Side-chain replacements in a nanobody against a Fis-like protein

The target is the putative Fis-like DNA-binding protein of Xylella fastidiosa, possibly a single domain of it.

Target sequence: MNVVPSRPEVSRGSPKSPLREHVAQVVRRYLRDLDGCDANDLYNMVLREMEIPLLVEVLNHCEGNQSRAAALLGIHRATLRKKLKEYGLV

Starting nanobody, numbered sequentially along the chain: QVQLVESGGGLVQPGGSLRLSCAASGFTIYYSKNIWVRQAPGKGPEWIAYIRSYESVTRDDSTKGRFTISRDNAKNTLYLQMTSLKPEDTALYYCARQSLTTRRIDYRGPGTQVTVSS

The two are predicted to dock like this:
Amino acid sequence: MNVVPSRPEVSRGSPKSPLREHVAQVVRRYLRDLDGCDANDLYNMVLREMEIPLLVEVLNHCEGNQSRAAALLGIHRATLRKKLKEYGLV
Amino acid sequence: QVQLVESGGGLVQPGGSLRLSCAASGFTIYYSKNIWVRQAPGKGPEWIAYIRSYESVTRDDSTKGRFTISRDNAKNTLYLQMTSLKPEDTALYYCARQSLTTRRIDYRGPGTQVTVSS
């Protein structure tokens, strides 16, 4: 159990694995299931799984304001717009 | 292209139940905020329930708990489960997507008619 009640964190009862562990688990499973098959989309697959919820949650926090969201994310507004379009979020 | 298509409407007696479906294409419904809206003749549109991005089920409505919105991500489909139907629930029901950036409805379906009468 990596999370204790004394932290300012929601009391949901169970510990949460760090994001890095979830990414590692997904990658290991994908590579195992690949088993010699040709594939070249792993980078984009993992990137989508991480970026889409990040962008959605930050934009919701910023009430749709792309300039605030880009600043909070530490990326240029043009980059944010490109990613939103690429992922079909706008 | 983004498309929303509702189904499941019809004539039902007071106290009855209906389940409306909204099939989405051209976007992933799980990543968006989706809304059920109804419009009775001569009245303005009424937001009755919504479901946020990444939610599976929510009970959030103006109908005192009679309606439940949910989503099946495998089918890319939004649902509205309606119970204890009343004549004042008679309206055109449509689903809509809220834009992540403008916070307004950017797409809606043509709607499905629900008529509650004895």

Every structure and effect described here comes from computational prediction, not measurement.

The first mutant makes the replacements Thr28Asp in CDR1 and Gln98Glu in CDR3. The modelled interface is essentially unchanged. Both add negative charge, but neither position holds a contact with the target before or after. The binder's Tyr31 loses its contact with target Leu89 at no evident cost. The starting design remains the template, the best design so far and the basis for the next mutant.

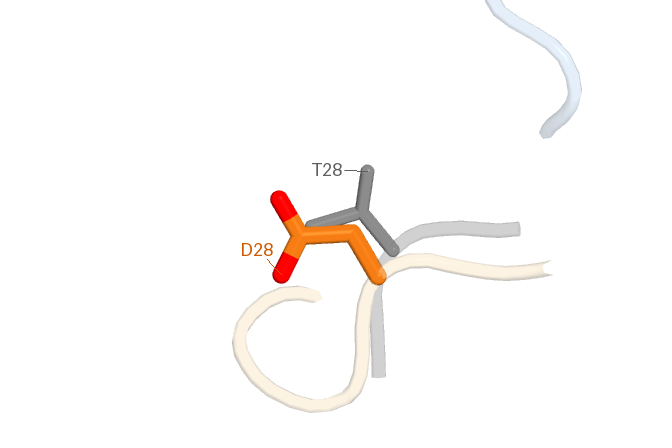
Thr28Asp is shown with the old side chain gray and the new one orange; target residues, blue in close-ups, are too distant to appear. These views use one predicted model apiece and draw its polar contacts as dashes; a bond that most other predictions lack is treated as absent in the text.

The second mutant combines Asn34Met in CDR1 with Thr101Val in CDR3, and the modelled interface holds level. Position 34 stays out of contact. Valine resembles threonine in shape and rests against the same target residues, Gln66 and Val90, so the hydroxyl seems dispensable. Binder Tyr54 gains a contact with target Glu57, while binder Tyr31 leaves target Leu89. Neither replacement is kept.

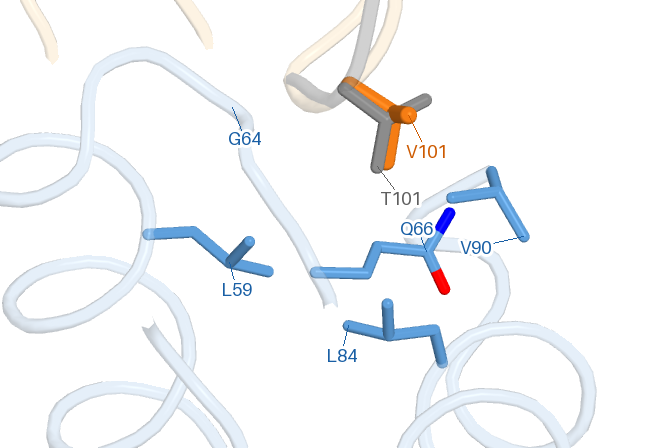
Thr101Val is shown with target Leu59, Gly64, Gln66, Leu84 and Val90.

Pairing Thr28Asp with Thr101Val makes no appreciable difference to the modelled interface. The binder's Tyr31 gains a hydrogen bond to target Glu49, and its Leu100 takes over from Tyr31 against target Leu89, but its Tyr54 loses target Val56. These gains and losses may offset one another. The template stays as it is.

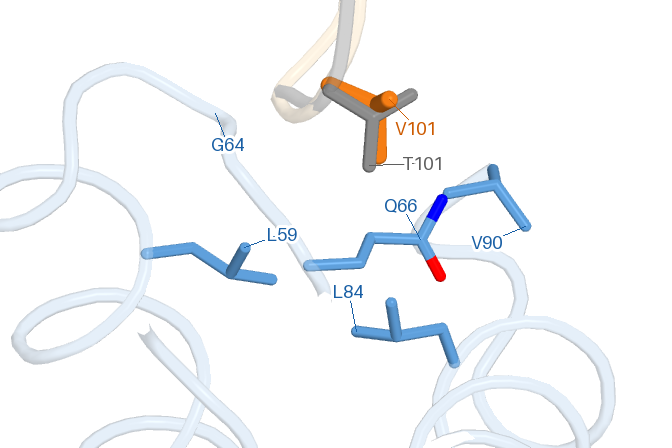
Thr101Val appears among target residues including Gln66 and Val90.

With Ile29Leu in CDR1 and Val57Ile in CDR2, the modelled interface stays about the same. Each exchanges one aliphatic side chain for another at a position that does not engage the target, and no contacts change. The pair is set aside.

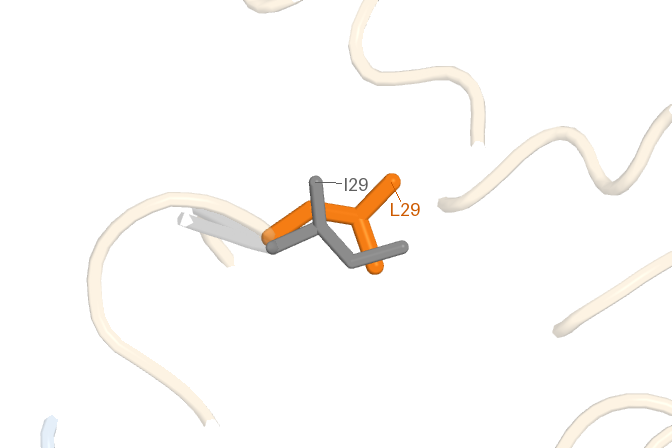
Ile29Leu is shown, with no target residue near enough to draw.

The fifth mutant carries Thr28Asp, Ser32Leu in CDR1, and Thr101Val. The modelled interface improves slightly. Ser32 has no lasting target contact, whereas leucine just grazes target Leu89, a loop residue that also exchanges binder Tyr31 for Leu100 as a partner. Asp28 remains out of contact, and Val101 keeps threonine's partners. Because those two replacements are neutral together in the third mutant, the gain points to Leu32, plausibly because it offers a hydrophobic target residue a nonpolar neighbour. All three replacements enter the template.

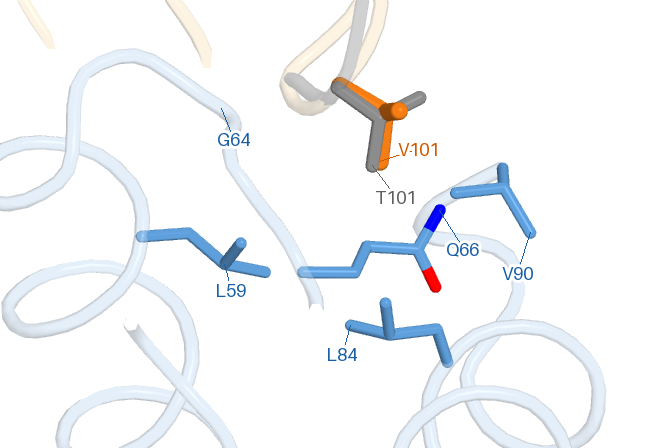
Thr101Val is drawn beside target Leu59, Gly64, Gln66, Leu84 and Val90.

Ile29Leu and Val57Ile, made on this new template, leave the modelled interface much as it was. Neither residue reaches the target, although contacts shift elsewhere. Binder Asp28 forms a salt bridge with target Arg48, and binder Phe27 and Tyr31 meet target Gly88 and Pro53, respectively. Meanwhile, binder Val101 and Arg103 part from target Val90 and Glu63. A new salt bridge evidently need not mean a better design, and the template is retained.

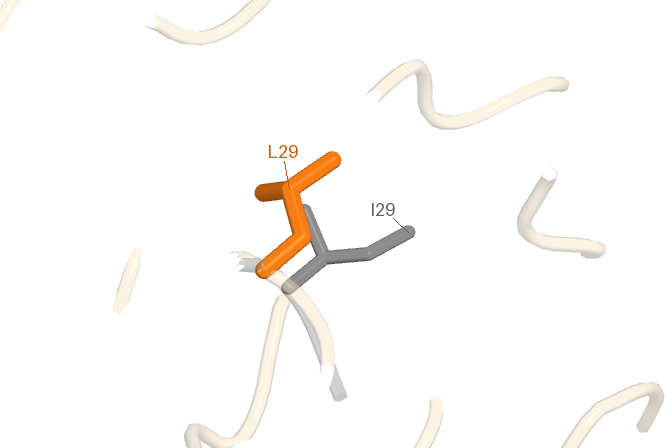
Ile29Leu appears without target residues, as none lies close by.

Next, Leu32Ser is combined with Val57Ile, and the modelled interface deteriorates. The small, polar serine gives up the light contact with target Leu89, and binder Leu100 loses that residue too. A new hydrogen bond from binder Arg97 to the backbone of target Gly88 does not make up the difference. Since position 57 makes no contact and has appeared in neutral mutants, poorer packing around Leu89 is the likely cause. The template keeps Leu32.

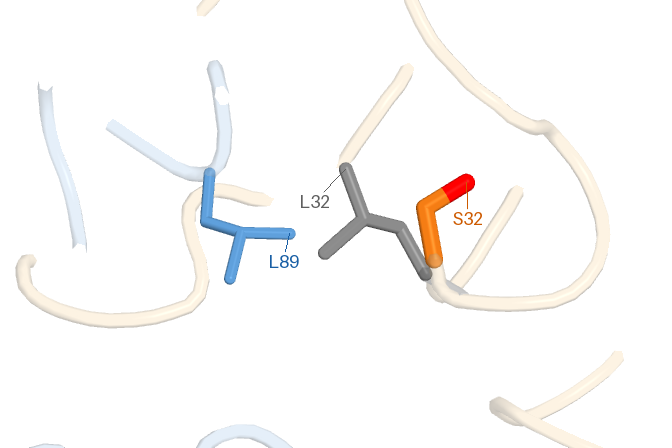
Leu32Ser is shown with target Leu89.

The eighth mutant pairs Leu32Phe with Val57Ile. Here the modelled interface improves. Phenylalanine lies against target Leu89 where leucine only brushes it, and binder Tyr31 regains that residue, although binder Leu100 and Val101 lose target Leu59 and Val90, respectively. Ile57 still makes no contact. This mutant differs from the seventh only at position 32, which singles out the phenylalanine; its broad ring probably covers Leu89 better than leucine or serine can. Both replacements are carried forward.

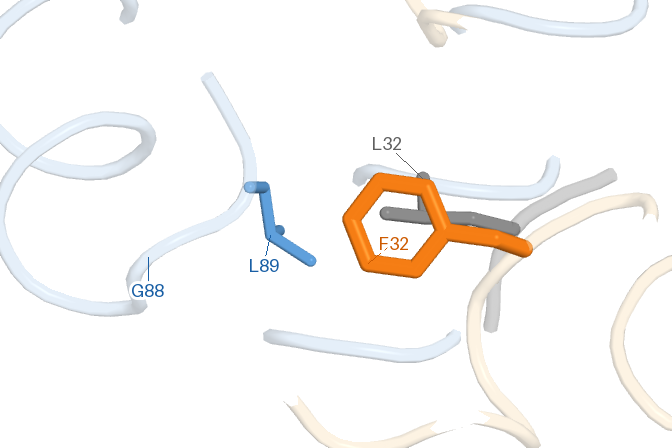
Leu32Phe is shown with target Gly88 and Leu89.

When CDR3 receives Leu100Phe and Arg103Gln, the modelled interface deteriorates sharply. In the template, Leu100 sits against target Val56 and Leu89, while Arg103 hydrogen-bonds to target Asn60 and lies against target Glu63. The mutant cannot be placed reliably on the target, so its contacts are unknown. The ring may be too bulky, or the shorter, uncharged glutamine may fail to replace arginine beside an acidic residue, but the two effects cannot be separated. Both replacements are dropped.

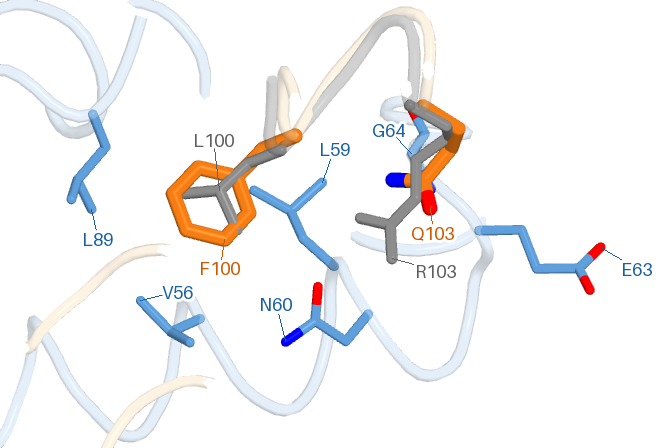
Leu100Phe and Arg103Gln are shown with target Val56, Leu59, Asn60, Glu63, Gly64 and Leu89.

The tenth mutant joins Phe32Leu to Thr58Ile in CDR2, and the modelled interface deteriorates. Position 58 is out of contact in both forms. Leu32 only skims target Leu89, binder Tyr31 loses that residue, and binder Tyr54 leaves target Val56. New contacts with target Glu57, Leu59 and Gly88 do not compensate. The result fits a preference for the larger ring at position 32, which the template retains.

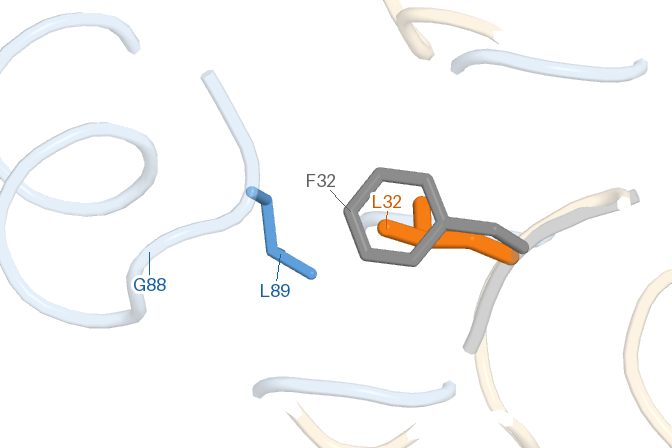
Phe32Leu is shown with target Gly88 and Leu89.

With Tyr30Glu in CDR1 and Ser53Gly in CDR2, the modelled interface improves a little. Position 30 has no stable target partner either way, and glycine gives up serine's hydrogen bond to target Asn60. Binder Tyr31 trades target Leu89 for Val56, while binder Tyr54 leaves target Pro53 and Val56. These changes, mostly losses, do not explain the gain, and neither replacement can be credited alone. Both join the template.

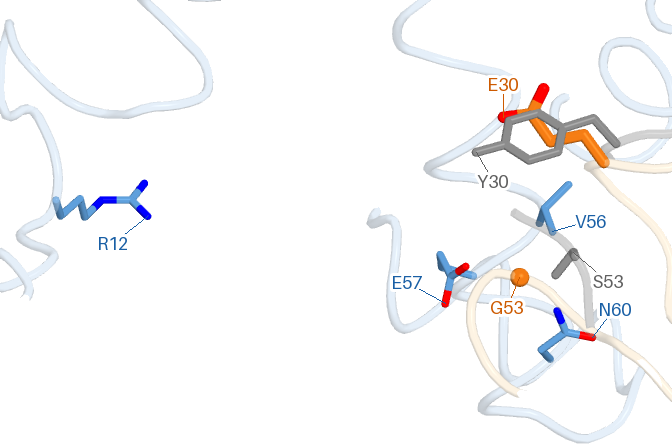
Ser53Gly and Tyr30Glu are shown with target Arg12, Val56, Glu57 and Asn60.

The twelfth mutant brings together Tyr31Phe, Phe32Leu and Val101His. The modelled interface deteriorates greatly, and no dependable arrangement of the complex emerges. All three positions touch the target in the template: Tyr31 at target Ile52 and Val56, Phe32 at target Leu89, and Val101 at target Gln66. Leucine at 32 is already suspect, but removing the tyrosine hydroxyl or introducing a larger, polar histidine could also contribute. The template stands.

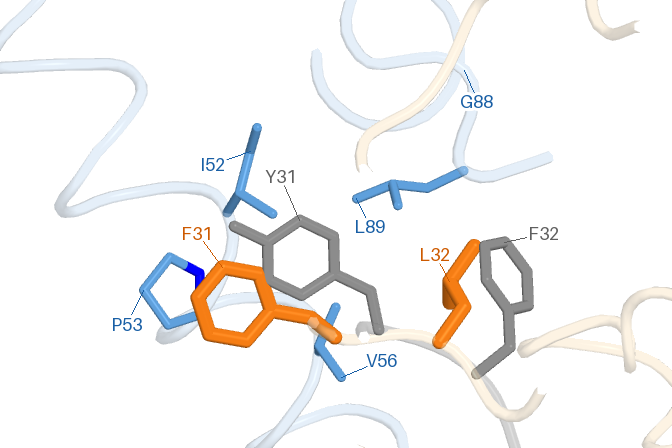
Tyr31Phe and Phe32Leu are shown with target Ile52, Pro53, Val56, Gly88 and Leu89.

Asn34Met with Ile57Val leaves the modelled interface about level. Neither position engages the target, and the only contact gained is between binder Val101 and target Leu59. This suggests that Ile57 is a passenger that arrived with Phe32. The template is unchanged.

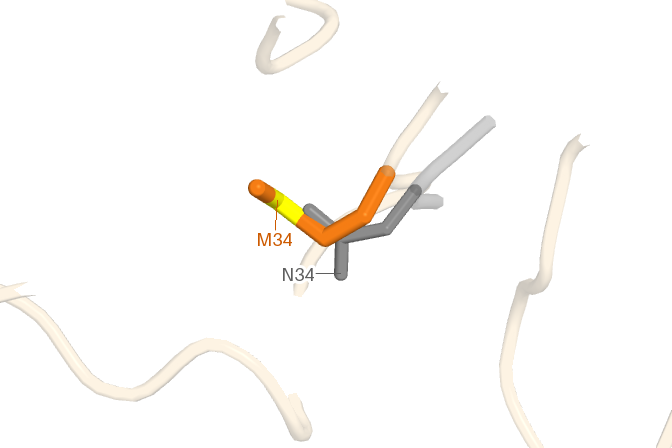
Asn34Met is shown, with no target residue within drawing range.

When Tyr31Phe is paired with Arg52Leu in CDR2, the modelled interface deteriorates. Phe31 keeps target Ile52 but loses target Val56, while Leu52 settles against target Asn60, which arginine only grazes. The whole binder shifts: its Asp28 forms a salt bridge with target Arg48, and its Lys33 lies against target Val4 and hydrogen-bonds to that residue's backbone. The lost hydroxyl or the lost positive charge may help set the template's orientation, but this pair cannot show which. Neither replacement is adopted.

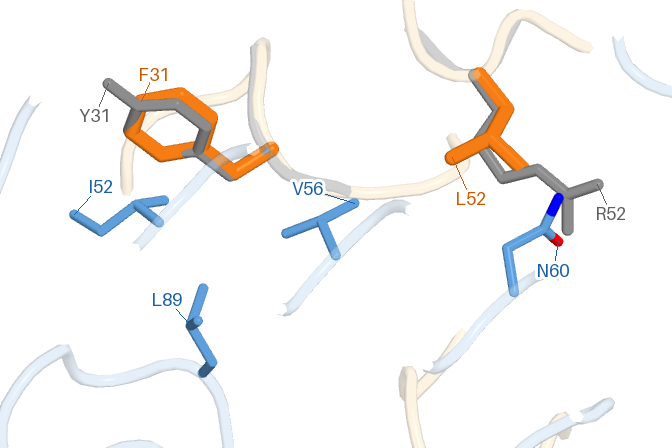
Tyr31Phe and Arg52Leu are shown with target Ile52, Val56, Asn60 and Leu89, with the old binder laid onto the new pose.

The best design overall is the eleventh mutant, which differs from the start by Thr28Asp, Tyr30Glu, Ser32Phe, Ser53Gly, Val57Ile and Thr101Val. Its modelled interface improves greatly on the starting one, though it is predicted with only moderate confidence.

Final sequence: QVQLVESGGGLVQPGGSLRLSCAASGFDIEYFKNIWVRQAPGKGPEWIAYIRGYESITRDDSTKGRFTISRDNAKNTLYLQMTSLKPEDTALYYCARQSLVTRRIDYRGPGTQVTVSS

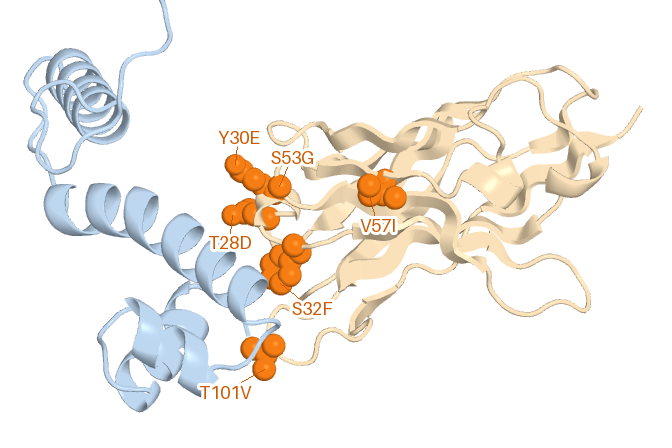
The whole final complex is shown with the target pale blue, the binder pale orange and the side chains that differ from the start as orange spheres.

The predictions favor a binder that covers the target's hydrophobic Ile52, Val56 and Leu89 using CDR1 and CDR3. The clearest preference is at binder position 32, facing target Leu89, where phenylalanine does better than leucine and leucine better than serine. The rest of the interface relies on aromatic Tyr31 against the target's helical Ile52 and Val56, aliphatic Leu100 against target Val56 and Leu89, a compact valine or threonine at 101 beside target Gln66, and the long, positively charged Arg103 reaching target Asn60 and Glu63.

The predictions argue against shrinking position 32. They also advise caution with phenylalanine at 31 or 100, leucine at 52, histidine at 101 and glutamine at 103, although each is tested only alongside other replacements. Conservative exchanges at positions that do not touch the target, such as 29 and 57, are expected to offer little.